Target, a yippee-like protein from flowering plants (Mesangiospermae): MGRLFLINLEGDFYSCKHCRTHFALEDDVISRSFICRHGMAHLFDKVVNVTFGEKEERMMLSGLKTVVDIFCVACGSILGWRYEVVHEQNQKYKEGKFILEMFKVLGPADNLFLAVQEALAAGSDADD

Starting design, an antibody Fv: VH: EVQLVESGGGLVQPGGSLRLSCAASGFTLGDAEMNWVRQAPGKGLEWVGQIENVVNDFTTHYAESVKGRFTISRDDSKNSLYLQMNSLKTEDTAVYYCARALLSRDSIKYWGQGTTVTVSS VL: DIVMTQTPLSLSVTPGQPASISCKSSQSILFNLGLTLLNWVLQKPGQSPQRLIYEVSKLASGVPDRFSGSGSGTDFTLKISRVEAEDVGVYYCMQSLVPYTFGQGTKLEIK

The site centered on target residues Glu26 to Arg32, where an acidic helical segment ran into a loop bearing the hydrophobic Val29 and Ile30. The target's Asp12, Asp45 and Tyr93 also faced the antibody.

All structures and outcomes here were predicted, and none came from a measurement. Numbering is sequential along each chain and follows no antibody scheme. Antibody residues are marked heavy-chain or light-chain, and unmarked numbered residues belong to the target.

## Mutant 1: heavy-chain 109

Heavy-chain lysine 109, in CDR-H3, was mutated to histidine. The lysine had formed salt bridges with Asp12, Glu26 and Asp27. The mutant was predicted to bind worse, so the starting sequence remained the working design. No reliable binding pose emerged, probably because a shorter, mostly neutral histidine could not engage the acidic cluster.

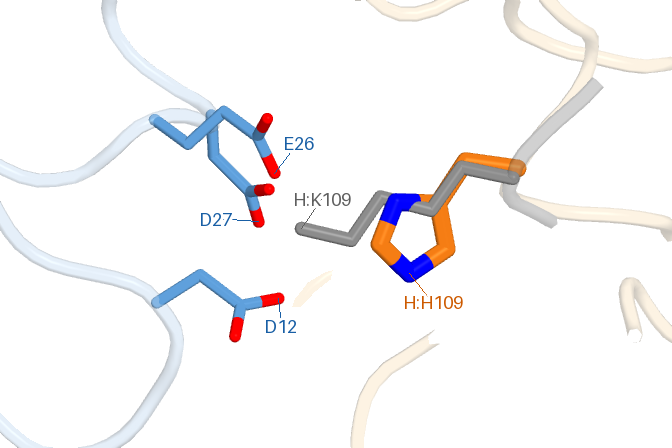
Heavy-chain lysine 109 (gray) to histidine (orange), with target Asp12, Glu26 and Asp27 in blue. Only one of the repeated predictions is pictured each time, with dashes for its possible hydrogen bonds; some don't hold up in repeat predictions, and the text doesn't count them.

## Mutant 2: heavy-chain 31 and 102

This mutant combined heavy-chain aspartate 31 to asparagine with heavy-chain leucine 102 to glutamate. The aspartate, in CDR-H1, had rested against Ile30 near the like-charged Asp45, and the leucine, in CDR-H3, against Glu26 and Asp27. Predicted binding was about the same, and neither mutation was kept.

The asparagine still touched Ile30 and hydrogen-bonded to Asp45, while the glutamate sat close to Asp12, Glu26 and Asp27. Asp12 switched salt-bridge partners, from light-chain Arg51 to heavy-chain Arg105. Relieving one repulsion while creating another may have canceled out.

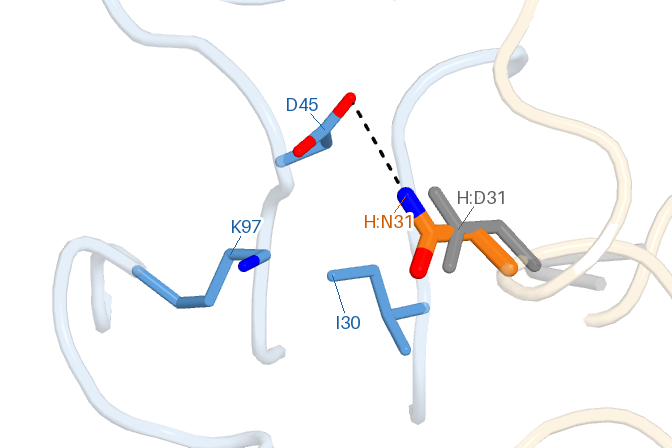
Heavy-chain aspartate 31 to asparagine, with target Ile30, Asp45 and Lys97.

## Mutant 3: heavy-chain 53

Heavy-chain asparagine 53, which had hydrogen-bonded from CDR-H2 to the backbone of Ile30, became histidine. The result was a poorer predicted binder and was set aside. It could not be placed on the target with confidence, perhaps because the bulkier ring could not reproduce that bond's geometry.

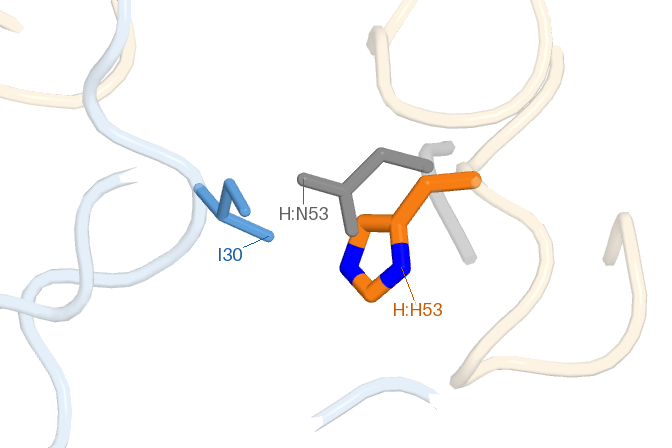
Heavy-chain asparagine 53 to histidine, overlaid on the working design's pose beside target Ile30.

## Mutant 4: light-chain 61

Light-chain serine 61, in CDR-L2, had only grazed Asp12 and was changed to lysine. The mutation was expected to hurt and was dropped. The modelled complex was too uncertain to show why, although a positive charge near an aspartate would usually be favorable.

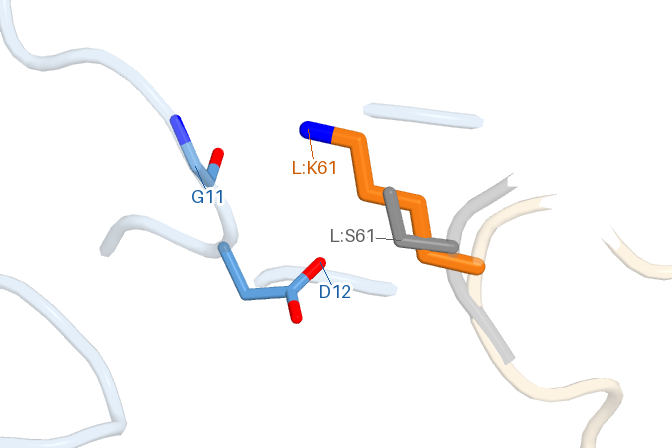
Light-chain serine 61 to lysine, with target Gly11 and Asp12.

## Mutant 5: heavy-chain 102 and 106

Heavy-chain leucine 102 went to lysine and heavy-chain aspartate 106 to threonine, both in CDR-H3. The leucine had lain against Glu26 and Asp27, and the aspartate had formed a salt bridge with Arg32. This mutant was predicted to bind worse and was not kept. It gave no dependable pose. Losing the salt bridge was a plausible cause, but neither mutation was tried alone.

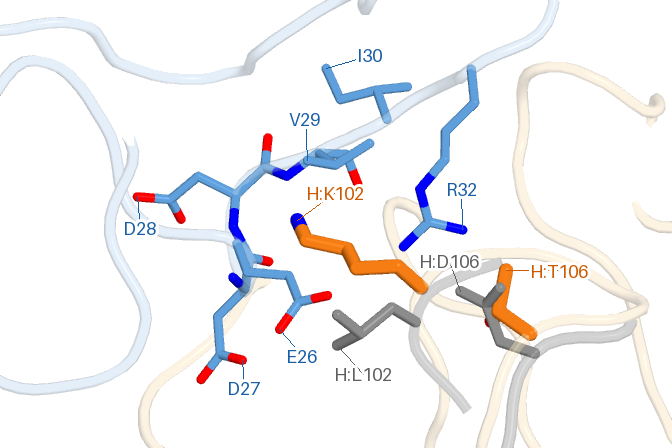
Heavy-chain leucine 102 to lysine and aspartate 106 to threonine, overlaid on the working design's pose with target Glu26 through Ile30 and Arg32.

## Mutant 6: heavy-chain 31

Heavy-chain aspartate 31, touching Ile30 and close to Asp45, was mutated to leucine. This gave a far better predicted binder, which became the working design. The leucine lay against both Ile30 and Asp45, and heavy-chain Ser104 gained contact with Glu26. Removing a negative charge from beside Asp45 was the likely benefit.

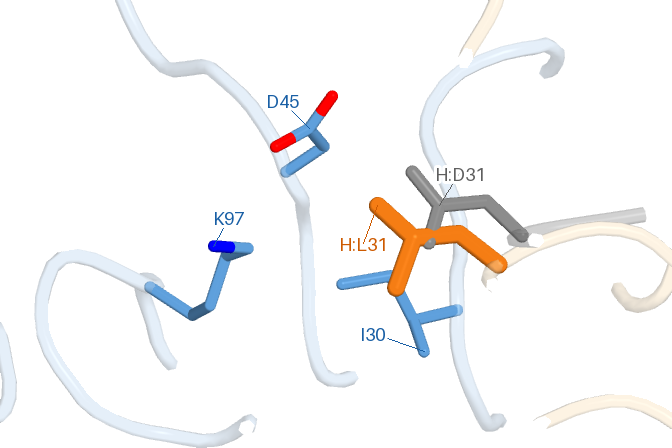
Heavy-chain aspartate 31 to leucine, with target Ile30, Asp45 and Lys97.

## Mutant 7: heavy-chain 103 and light-chain 35

Heavy-chain leucine 103 to alanine, in CDR-H3, was paired with light-chain leucine 35 to tyrosine, in CDR-L1. The first leucine had contacted Val29 and Ile30, while the second had scarcely reached Arg32. Together the mutations were expected to help, and both were carried forward.

The alanine retained contact with Val29, and the tyrosine settled against Arg32. Aromatic rings pair well with arginine's flat, charged end, which may explain the gain, though the two contributions were not separated.

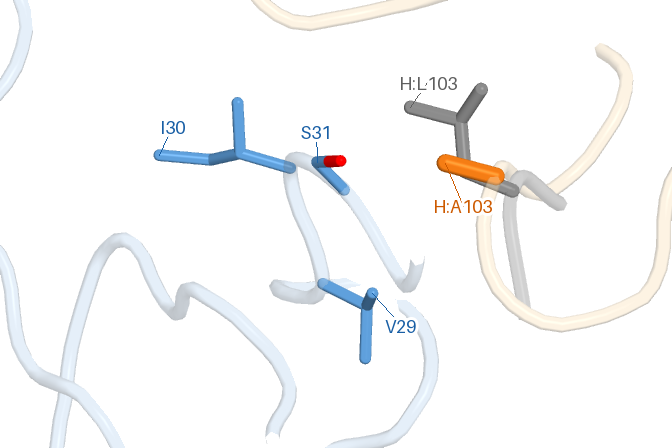
Heavy-chain leucine 103 to alanine, with target Val29, Ile30 and Ser31.

## Mutant 8: heavy-chain 103

Heavy-chain alanine 103, resting on Val29, was changed to aspartate. Predicted binding was worse, and the alanine stayed.

The aspartate left Val29 to touch Arg32 and hydrogen-bond to its backbone. Heavy-chain Ser104 lost its hold on Glu26 and heavy-chain Leu102 parted from Asp27, although heavy-chain Lys109 gained a salt bridge to Glu26. A charge probably suited this hydrophobic spot poorly and unsettled the loop.

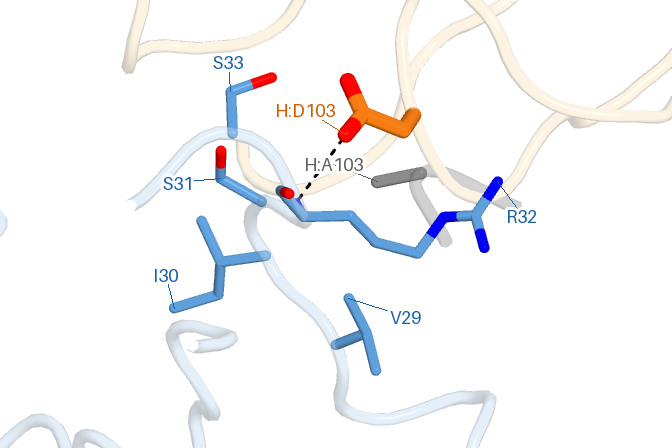
Heavy-chain alanine 103 to aspartate, with target Val29 through Ser33.

## Mutant 9: heavy-chain 31 and light-chain 61

The mutations were heavy-chain leucine 31 to isoleucine and light-chain serine 61 to histidine. The leucine had contacted Ile30 and Asp45, and the serine had brushed Asp12. Predicted binding hardly moved, and the working design stood. Isoleucine kept both contacts and added Asp28, while histidine remained at the fringe of Asp12. Both seemed tolerated, at least in combination.

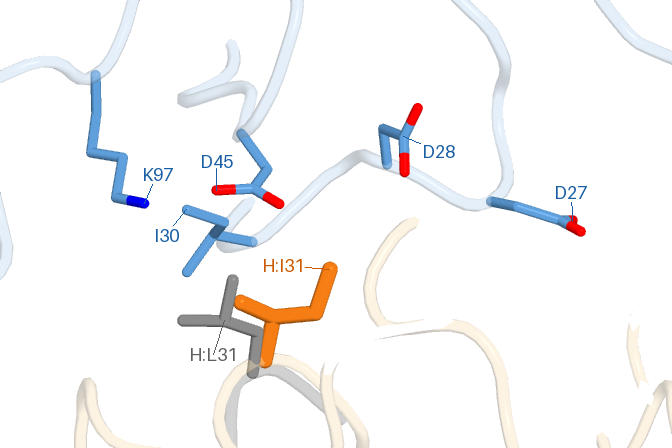
Heavy-chain leucine 31 to isoleucine, with target residues including Asp28, Ile30 and Asp45.

## Mutant 10: heavy-chain 55

Heavy-chain valine 55, in CDR-H2, had sat against Ser31 and Tyr93 and was mutated to tryptophan. The mutant was a far poorer predicted binder and was discarded.

The tryptophan kept those contacts, hydrogen-bonded to Ser31 and reached Phe34, Leu43 and Lys94. Elsewhere, Arg32 lost contact with light-chain Phe31 and lay near the like-charged heavy-chain Arg105, while heavy-chain Ser104 no longer rested on Glu26. The large ring may have won its local contacts by shifting the rest of the interface.

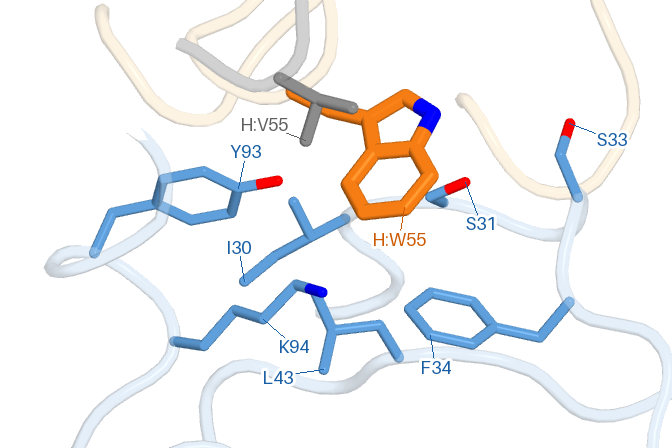
Heavy-chain valine 55 to tryptophan, with target residues including Ser31, Phe34, Leu43, Tyr93 and Lys94.

## Mutant 11: heavy-chain 105

Heavy-chain arginine 105, in CDR-H3, had formed a salt bridge with Glu26 and was changed to asparagine. The mutant was predicted to bind better and became the working design.

The asparagine hydrogen-bonded to Glu26. Heavy-chain Ala103 now reached Ile30 and light-chain Lys58 reached the target's Ala109, while heavy-chain Leu102 lost contact with Asp27. A compact, neutral side chain may have satisfied Glu26 without bringing positive charge near Arg32.

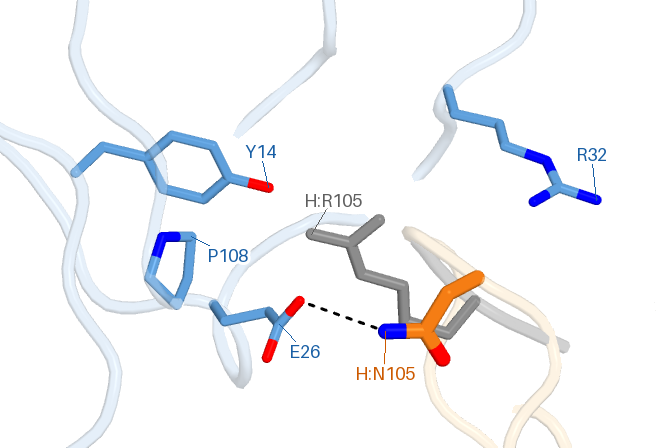
Heavy-chain arginine 105 to asparagine, with target Tyr14, Glu26, Arg32 and Pro108.

## Mutant 12: heavy-chain 110

Heavy-chain tyrosine 110, in CDR-H3, had lain against Asp27 and hydrogen-bonded to it. Its mutation to lysine was expected to hurt, so the tyrosine was retained. The lysine found no stable partner on the target, though heavy-chain Leu102 and Lys109 gained packing against Asp27. Opposite charge apparently could not replace a well-placed ring and hydroxyl.

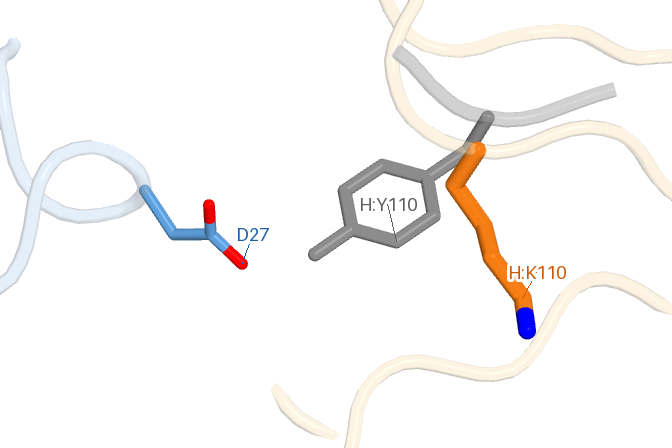
Heavy-chain tyrosine 110 to lysine, with target Asp27.

## Mutant 13: heavy-chain 31

Heavy-chain leucine 31, in contact with Ile30 and Asp45, went to asparagine. Predicted binding was essentially unchanged, and leucine was kept. The asparagine touched only Ile30. That a polar residue did as well suggested that mutant 6 had gained mainly by losing the charge. It also supported the idea that the glutamate in mutant 2 had masked a benefit.

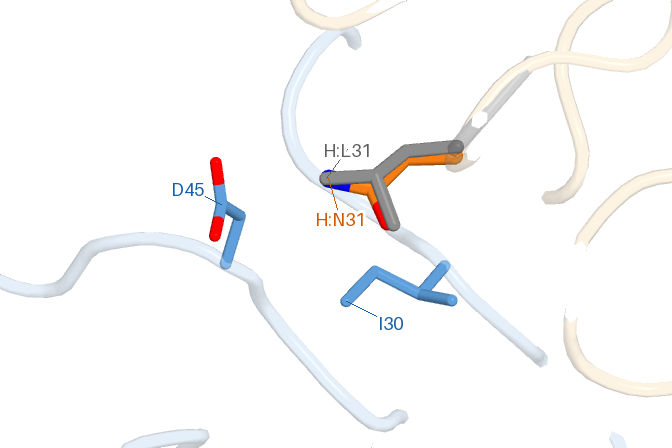
Heavy-chain leucine 31 to asparagine, with target Ile30 and Asp45.

## Mutant 14: heavy-chain 103

Heavy-chain alanine 103, by now touching Val29 and Ile30, was mutated to isoleucine. The result was a comparable predicted binder and was not adopted. Isoleucine extended the contact to Ser31, and heavy-chain Leu102 regained Asp27. Small size therefore seemed unnecessary here, which pointed indirectly to the tyrosine as the source of the gain in mutant 7.

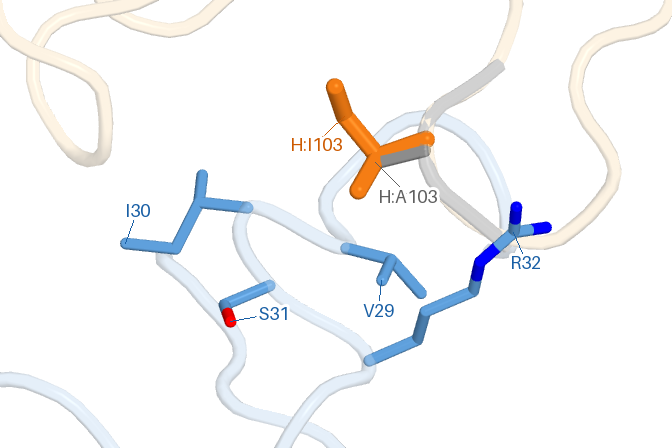
Heavy-chain alanine 103 to isoleucine, with target Val29 through Arg32.

## Mutant 15: heavy-chain 31 and 103

Heavy-chain leucine 31 to lysine was combined with heavy-chain alanine 103 to valine. The leucine had touched Ile30 and Asp45, and the alanine Val29 and Ile30. The pair was expected neither to help nor to hurt, leaving the working design in place.

Both new residues kept those contacts. Valine added Ser31, and lysine formed a salt bridge with Asp45 but lay close to Lys97, whose like charge may have offset it. Light-chain Ser61 also lost a hydrogen bond to Asp12.

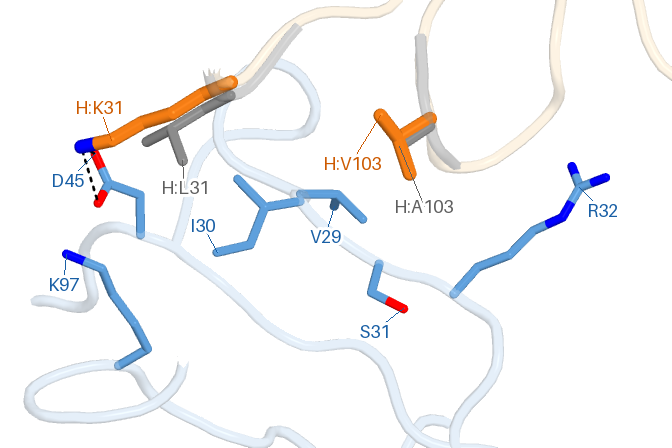
Heavy-chain alanine 103 to valine and leucine 31 to lysine, with target Val29 through Arg32, Asp45 and Lys97.

## The resulting design

Mutant 11 was the best design overall, a far better predicted binder than the start, with a confidently modelled interface. It carried heavy-chain aspartate 31 to leucine, leucine 103 to alanine and arginine 105 to asparagine, along with light-chain leucine 35 to tyrosine.

Its sequence: VH: EVQLVESGGGLVQPGGSLRLSCAASGFTLGLAEMNWVRQAPGKGLEWVGQIENVVNDFTTHYAESVKGRFTISRDDSKNSLYLQMNSLKTEDTAVYYCARALASNDSIKYWGQGTTVTVSS VL: DIVMTQTPLSLSVTPGQPASISCKSSQSILFNLGYTLLNWVLQKPGQSPQRLIYEVSKLASGVPDRFSGSGSGTDFTLKISRVEAEDVGVYYCMQSLVPYTFGQGTKLEIK

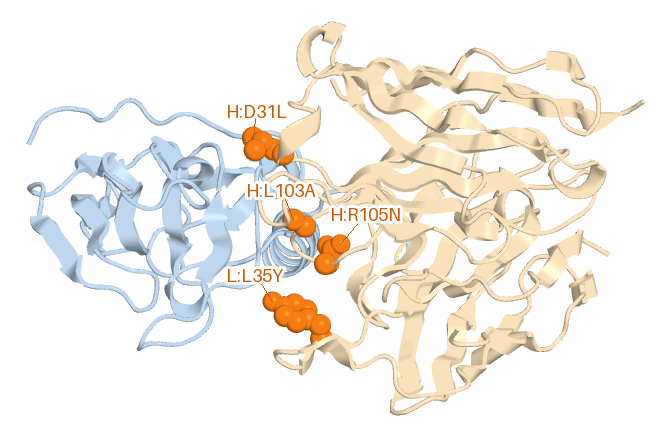
The whole final complex, with the target pale blue, the antibody pale orange and side chains that differ from the start as orange spheres.

## What the target wanted

At the acidic patch of Asp12, Glu26 and Asp27, the predictions favored a long cation at heavy-chain 109, a hydrogen-bonding aromatic at heavy-chain 110 and a neutral amide at heavy-chain 105. Heavy-chain Arg100 and Ser104 and light-chain Arg51 also engaged this patch but were never varied. Along the adjoining loop, the favored design had asparagine at heavy-chain 53 for the Ile30 backbone and a nonpolar residue at heavy-chain 103 for Val29. It met Arg32 with heavy-chain Asp106 and the rings of light-chain Phe31 and Tyr35. At heavy-chain 31, nonpolar, amide and basic side chains all served.

The predictions argued against aspartate at heavy-chain 31 or 103 and against a bulky ring replacing the compact heavy-chain Val55. More tentatively, they disfavored either charge in place of heavy-chain Leu102. They also discouraged adding lysine merely because an acid lay nearby, as at light-chain 61 and heavy-chain 110.